Biochemist: The target is a nucleotidyltransferase from Bacillota: MTKKYIMFLEDILKCIDKIEEYTKGMDFEKFRNNQLVIDAVIRNLEVIGEASKYVPDEIRESYPSVPWKSMIGLRNILIHEYFGIDEEIVWEIVSSDLKKIKPVIEEIIRNS

The starting minibinder, 69 residues long, is: SPPLTRREKILELLALDAELEEEAGEGLSDDEIEAIFDRIIEIGRELDIAEEIIEEAVAFMRAYVARQQ

Modelled complex:
Amino acid sequence: MTKKYIMFLEDILKCIDKIEEYTKGMDFEKFRNNQLVIDAVIRNLEVIGEASKYVPDEIRESYPSVPWKSMIGLRNILIHEYFGIDEEIVWEIVSSDLKKIKPVIEEIIRNS
Amino acid sequence: SPPLTRREKILELLALDAELEEEAGEGLSDDEIEAIFDRIIEIGRELDIAEEIIEEAVAFMRAYVARQQ
Repeated sequence: MTKKYIMFLEDILKCIDKIEEYTKGMDFEKFRNNQLVIDAVIRNLEVIGEASKYVPDEIRESYPSVPWKSMIGLRNILIHEYFGIDEEIVWEIVSSDLKKIKPVIEEIIRNS
Repeated sequence: SPPLTRREKILELLALDAELEEEAGEGLSDDEIEAIFDRIIEIGRELDIAEEIIEEAVAFMRAYVARQQ
């Protein structure tokens, strides 16, 4: 019997992998000048946020190094453009935050 | 302690928005909901966002929260 939340963790990993593929070989200047890549990255961040909603509280509490609430908030990233989310913040999430999160998501799946 | 960076403030906004969406209909009192909005407004001011923009965003979020209840 497959635990349904594992599917959402796998969706998170797939989206991280897509973001890594789309940004491969880029620095921030290349990123900020490529609207197609920016849009694709934002789309995948929204999917990560939606999938994160379905990770059970038990799992979230066992892995507190993952910023679960902030990840869930990514589902509404466009609303937060009012508060100044821009391509620089998106780049920082992609180039740093997701790299720290990915191995923890992999660990959760292995231990499940 | 050092003040929060712009990134850290935005990450907190994301977390506060998620808390409203997950908890407003399930266990947050009206006072807790208002405290979350107060913090969102405070962060908006710390980011130097114009007051009318903060008000518009908060009104949108309040309408969403009201539909959850």

Where do they meet?

Structural biologist: The binder's first helix lies along the target's helical surface from Lys69 to His80 and from Ile89 to Asp97, while later binder residues reach the loop carrying Tyr82 and Phe83. All structures and effects of replacements here are inferred by computation, not measured. Each mutant is compared with its parent, the best design so far.

Biochemist: In the first helix, the binder's Glu19 grazes the target's Lys69. Does Glu19Asn leave predicted binding unchanged?

Structural biologist: Yes, essentially, so the parent stays. Asn19 hydrogen-bonds to Lys69 and rests against it, while the binder's Phe60 leaves the target's Ile79. A charge seems unnecessary here.

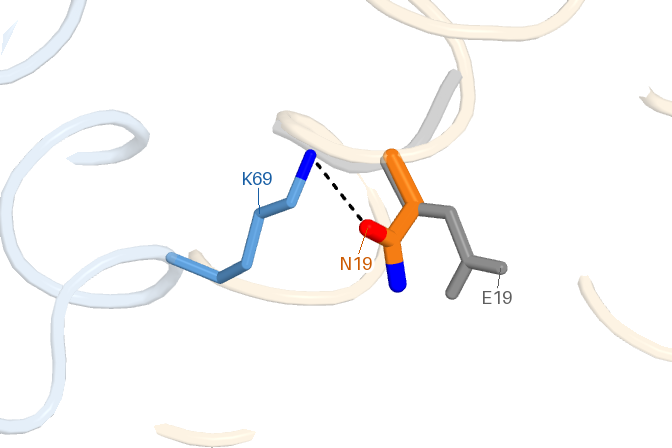
Glu19Asn beside the target's Lys69, with the old side chain gray, the new one orange and target residues blue. The close-ups each come from a single predicted structure, whose polar contacts are dashed; some don't hold up in repeat predictions, and the text doesn't count them.

Biochemist: The binder's Ile10 sits against the target's Ile85 and Ile89, and Leu11 makes a backbone hydrogen bond to the target's Ser70. Is Ile10Gln/Leu11Tyr a better predicted binder?

Structural biologist: No, a poorer one, with no reliable placement. Glutamine may suit the hydrophobic patch badly, or tyrosine may be too bulky; the pair cannot tell us which.

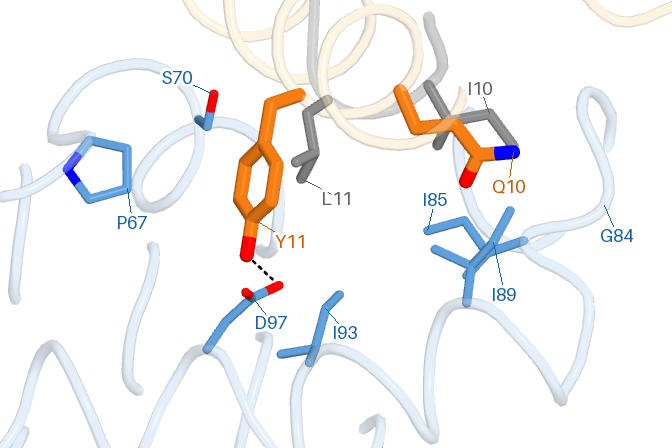
Ile10Gln/Leu11Tyr with the target's Ser70, Ile85 and Ile89.

Biochemist: Taking that Ser70 partner alone, does Leu11Met improve modelled recognition?

Structural biologist: Yes, and this becomes the parent. The backbone bond persists, so the contacts don't explain the gain. Perhaps flexible methionine fits the surface more easily.

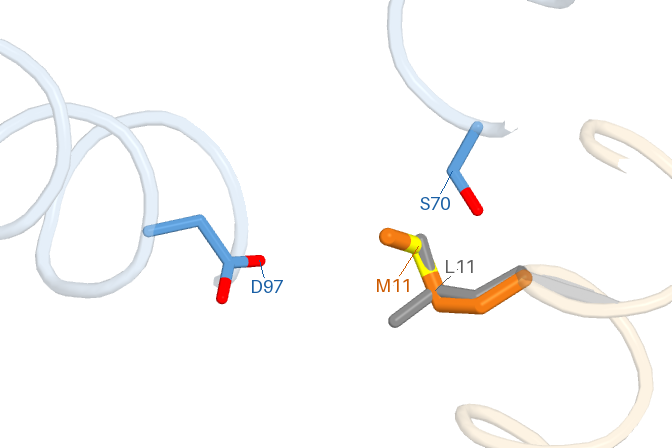
Leu11Met with the target's Ser70 and Asp97.

Biochemist: The binder's Arg6 forms a salt bridge with the target's Asp86, bonds to the Gly84 backbone and touches Ile89. Is Arg6Phe expected to hurt binding?

Structural biologist: Yes, it suffers, and the binder's position becomes uncertain. A phenyl ring can replace neither polar interaction, which is the likely cost.

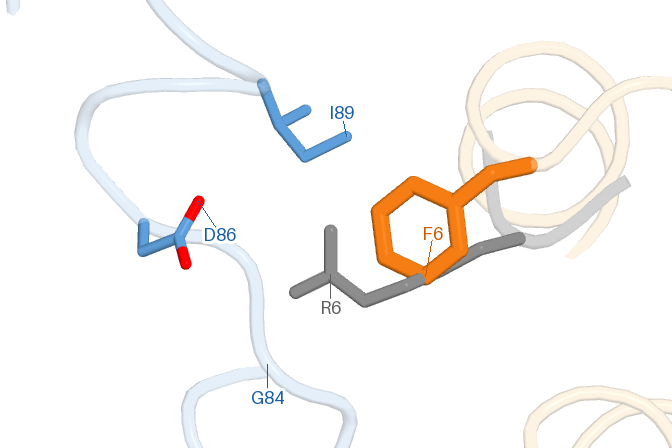
Arg6Phe with the target's Gly84, Asp86 and Ile89.

Biochemist: The binder's Arg7 pairs with the target's Asp97 and lies against Ile89 and Glu92. Leu47, in the second helix, just brushes the target's Phe83. Does Arg7Ile/Leu47Lys leave predicted binding unchanged?

Structural biologist: No, it falls steeply, and no convincing arrangement emerges. Isoleucine cannot bond to Asp97, and lysine brings charge near an aromatic ring; either could be responsible.

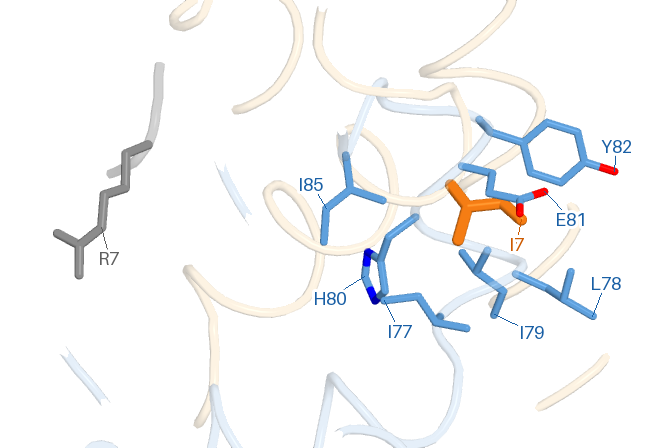
Arg7Ile, laid onto the parent's pose, with the target's Ile77 through Tyr82 and Ile85.

Biochemist: Arg7 still has those partners, while the binder's Phe60, in the third helix, now has no consistent contact. Is Arg7His/Phe60Arg a better predicted binder?

Structural biologist: Yes, by far, and both replacements carry forward. His7 hydrogen-bonds to Asp97 and stays against Glu92. The binder's Arg60 lies against the target's Tyr82 and hydrogen-bonds to it, while the binder's Glu56 loses its bond there. Keeping a polar partner for Asp97 while gripping Tyr82 plausibly helps, but neither replacement can take sole credit.

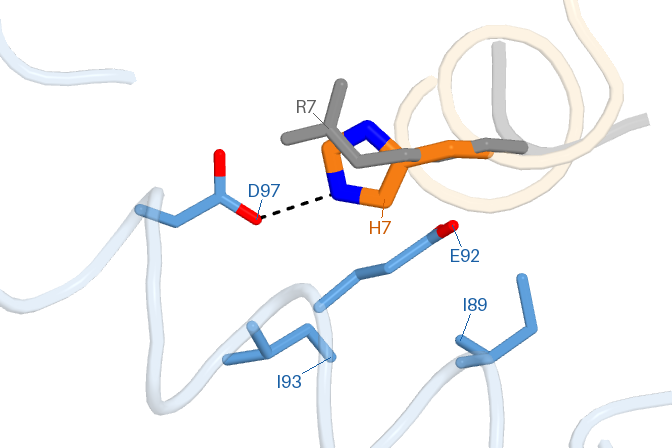
Arg7His with the target's Ile89, Glu92, Ile93 and Asp97.

Biochemist: The binder's Leu14, midway along the first helix, nestles against the target's Ser70, Gly73, Leu74 and His80. Does Leu14Met improve modelled recognition?

Structural biologist: No, it worsens. Methionine keeps the first three contacts but loses His80. Branched leucine probably fills the space over Gly73 better.

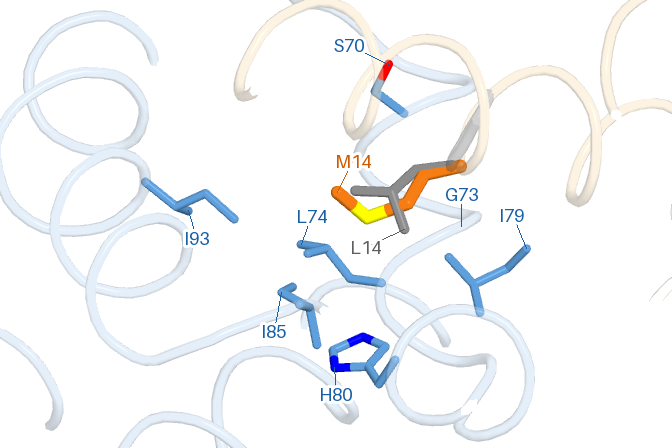
Leu14Met with the target's Ser70, Gly73, Leu74 and His80.

Biochemist: Ile10 touches the target's Ile85 and Ile89, and the binder's Glu21 forms salt bridges with the target's Lys53 and Arg75. Is Ile10Phe/Glu21Asp expected to hurt?

Structural biologist: Yes, binding suffers. Asp21 keeps both bridges, but Phe10 retains only Ile89. The binder's Arg6 loses Gly84, and its Leu14 and Asp17 leave His80, although Asp17 gains packing against Asn76. A bigger ring or a shorter acid could each unseat the helix.

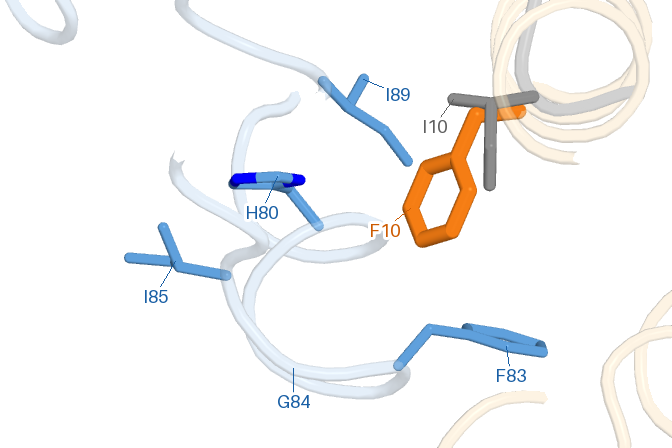
Ile10Phe with the target's His80, Phe83, Ile85 and Ile89.

Biochemist: The binder's Asp17 pairs with the target's Arg75, hydrogen-bonds to Asn76 and touches His80. Does Asp17Ile leave predicted binding unchanged?

Structural biologist: No, it drops sharply. Ile17 finds no lasting partner, and the binder's Glu21 stops packing against Arg75. Isoleucine apparently gives up the polar contacts and gains nothing in return.

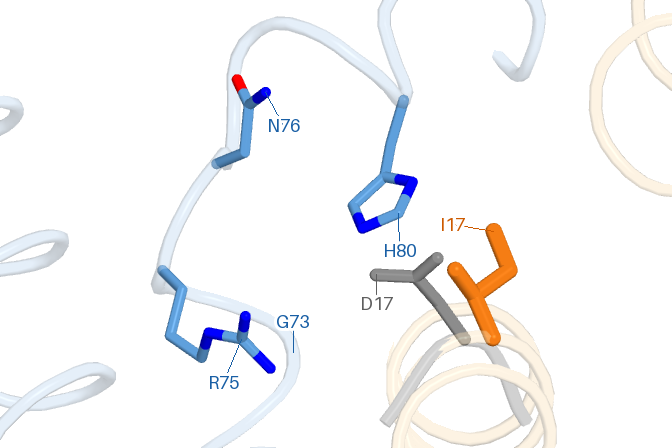
Asp17Ile with the target's Arg75, Asn76 and His80.

Biochemist: The binder's Glu22 makes salt bridges with the target's Arg60 and Lys69. Is Glu22Gln a better predicted binder?

Structural biologist: No, a poorer one. Gln22 only skims those two and Ile72, and the binder's Ala18 loses Lys69. Since glutamine is nearly the same size, the charge probably matters.

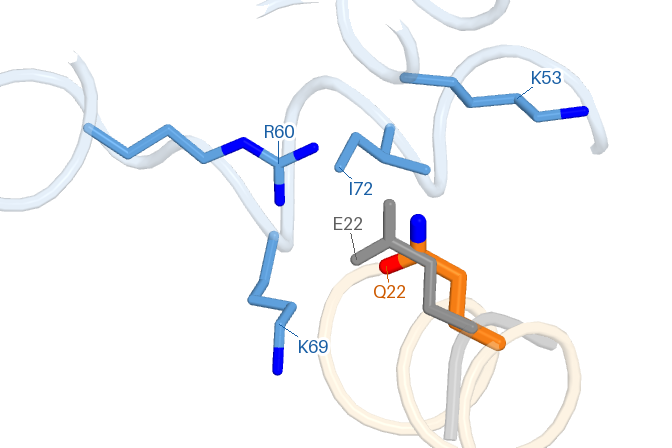
Glu22Gln with the target's Lys53, Arg60, Lys69 and Ile72.

Biochemist: Back to the binder's Leu14, against Ser70, Gly73, Leu74 and His80. Does Leu14Pro improve modelled recognition?

Structural biologist: No, it is much worse, with no dependable docking. Proline lacks leucine's reach and a backbone NH, so it likely both empties the site and distorts the helix.

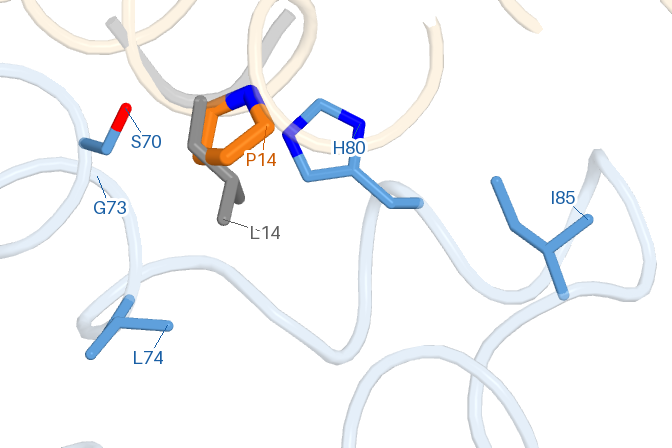
Leu14Pro with the target's Ser70, Gly73, Leu74 and His80.

Biochemist: One turn on, the binder's Ala18 touches the target's Lys69 and Ile72. Is Ala18Leu expected to hurt?

Structural biologist: Yes, badly. Leucine keeps both neighbours, but the binder's Arg6 loses Gly84, and its Leu14 and Asp17 lose His80. The extra bulk seems to prop the helix away.

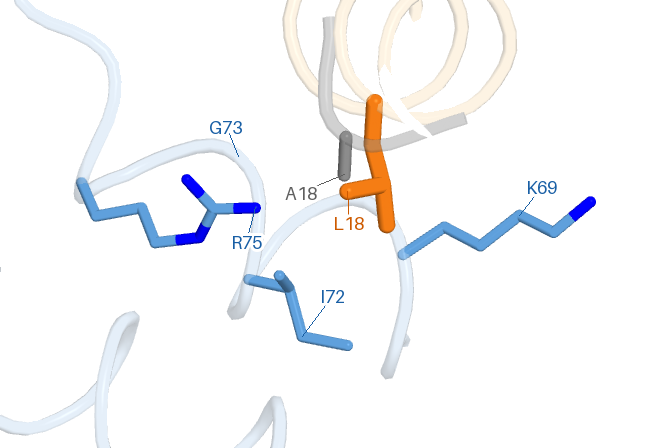
Ala18Leu with the target's Lys69, Ile72, Gly73 and Arg75.

Biochemist: At the binder's Ile10, against Ile85 and Ile89, does Ile10Leu leave predicted binding unchanged?

Structural biologist: No, it goes down. Yet Leu10 keeps both and adds Phe83, while the binder's His7, Met11 and Leu14 gain interactions with Glu92, Ile93 and Ile85, respectively. The contacts don't account for this loss.

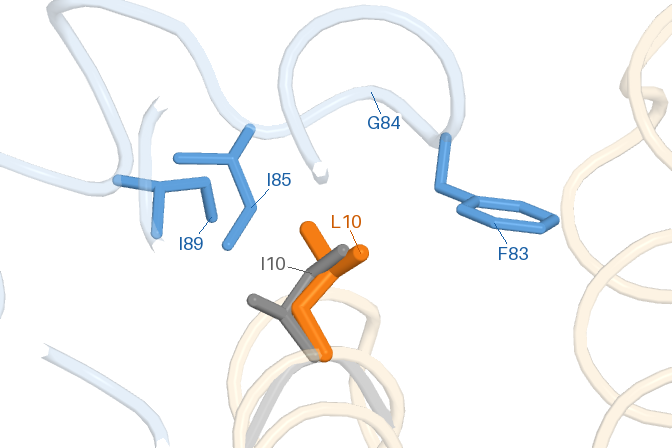
Ile10Leu with the target's Phe83, Ile85 and Ile89.

Biochemist: The binder's Ala15 rests on the target's Lys69. Is Ala15Ser a better predicted binder?

Structural biologist: No, they're on par, and the parent stands. Serine keeps the contact, suggesting that either small side chain fits.

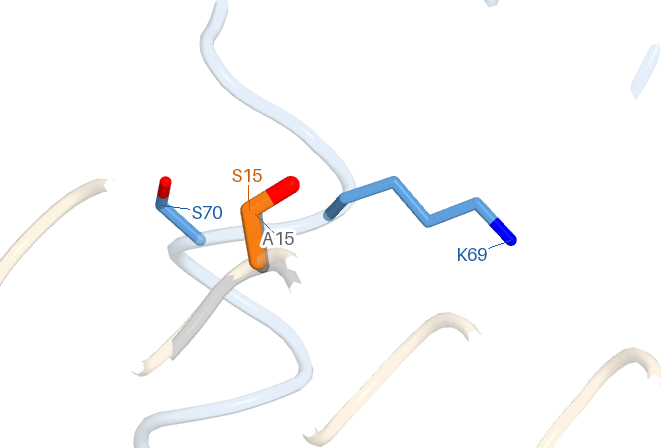
Ala15Ser with the target's Lys69 and Ser70.

Biochemist: Ile10 still meets Ile85 and Ile89, and the binder's Glu23 pairs with the target's Lys69. Does Ile10Phe/Glu23Asn improve modelled recognition?

Structural biologist: No, it worsens greatly. Phe10 keeps both isoleucines, but Asn23 hardly reaches Lys69, which pairs with the binder's Glu19 instead. The binder's Arg6 loses Gly84 and Ile89, and its Leu14 loses His80. Both Phe10 mutants lose those Gly84 and His80 contacts, hinting at crowding, though the missing charge may also count.

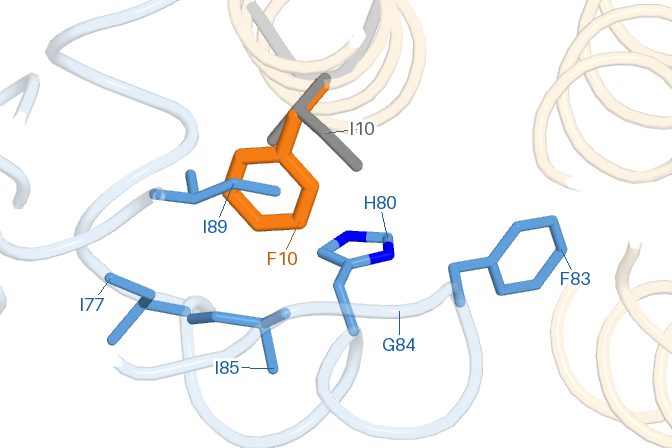
Ile10Phe with the target's His80, Gly84, Ile85 and Ile89.

Biochemist: The binder's Asp17 engages the target's Arg75, Asn76 and His80. Is Asp17Val expected to hurt?

Structural biologist: No, it helps greatly, and is kept. The binder shifts, and Val17 settles against the target's Ile77. The binder's Glu21 now hydrogen-bonds to His80 and Tyr82, while its Arg6 gives up Gly84, Asp86 and Ile89. Valine, one carbon smaller than isoleucine, may fit a new seating that isoleucine cannot; hydrophobicity alone doesn't explain it.

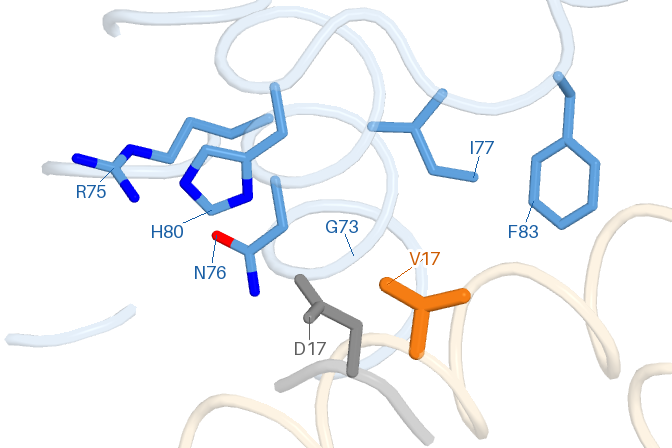
Asp17Val with the target's Arg75, Asn76, Ile77 and His80.

Biochemist: Which design comes out best overall?

Structural biologist: The one carrying Arg7His/Leu11Met/Asp17Val/Phe60Arg, with a confidently modelled interface and far better predicted binding than the start: SPPLTRHEKIMELLALVAELEEEAGEGLSDDEIEAIFDRIIEIGRELDIAEEIIEEAVARMRAYVARQQ

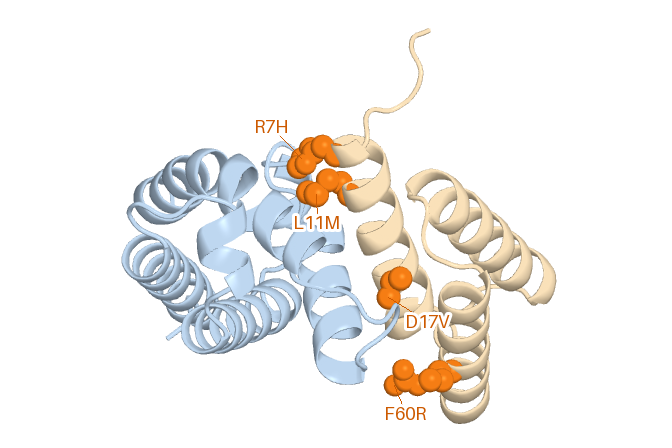
The final complex, with the target pale blue, the binder pale orange and the replaced side chains as orange spheres.

Biochemist: So what does this target want from a binder?

Structural biologist: The predictions favor a closely fitted nonpolar stripe on the binder's first helix: Ile10 against the target's Ile89, Met11 against Pro67, Ser70 and Ile93, Leu14 over Gly73, Val17 against Ile77, and little Ala18 against Lys69 and Ile72.

They favor polar partners around that stripe. In the final model, the binder's Arg6 pairs with the target's Glu88, His7 bonds to Glu92 and Asp97, Glu21 bonds to His80 and Tyr82, and Glu22 and Glu23 pair with Lys53 and Lys69, respectively. The binder's third helix covers Tyr82 and Phe83, with its Arg60 lying on Tyr82 and bonding to the backbone of His80 and Glu81.

Binder positions 15 and 19 tolerate the modest polar replacements tried. The predictions argue against an aromatic at 6, leucine or probably phenylalanine at 10, methionine or proline at 14, isoleucine at 17, bulk at 18 and removing the charge at 22, although all of these were judged before the binder shifted.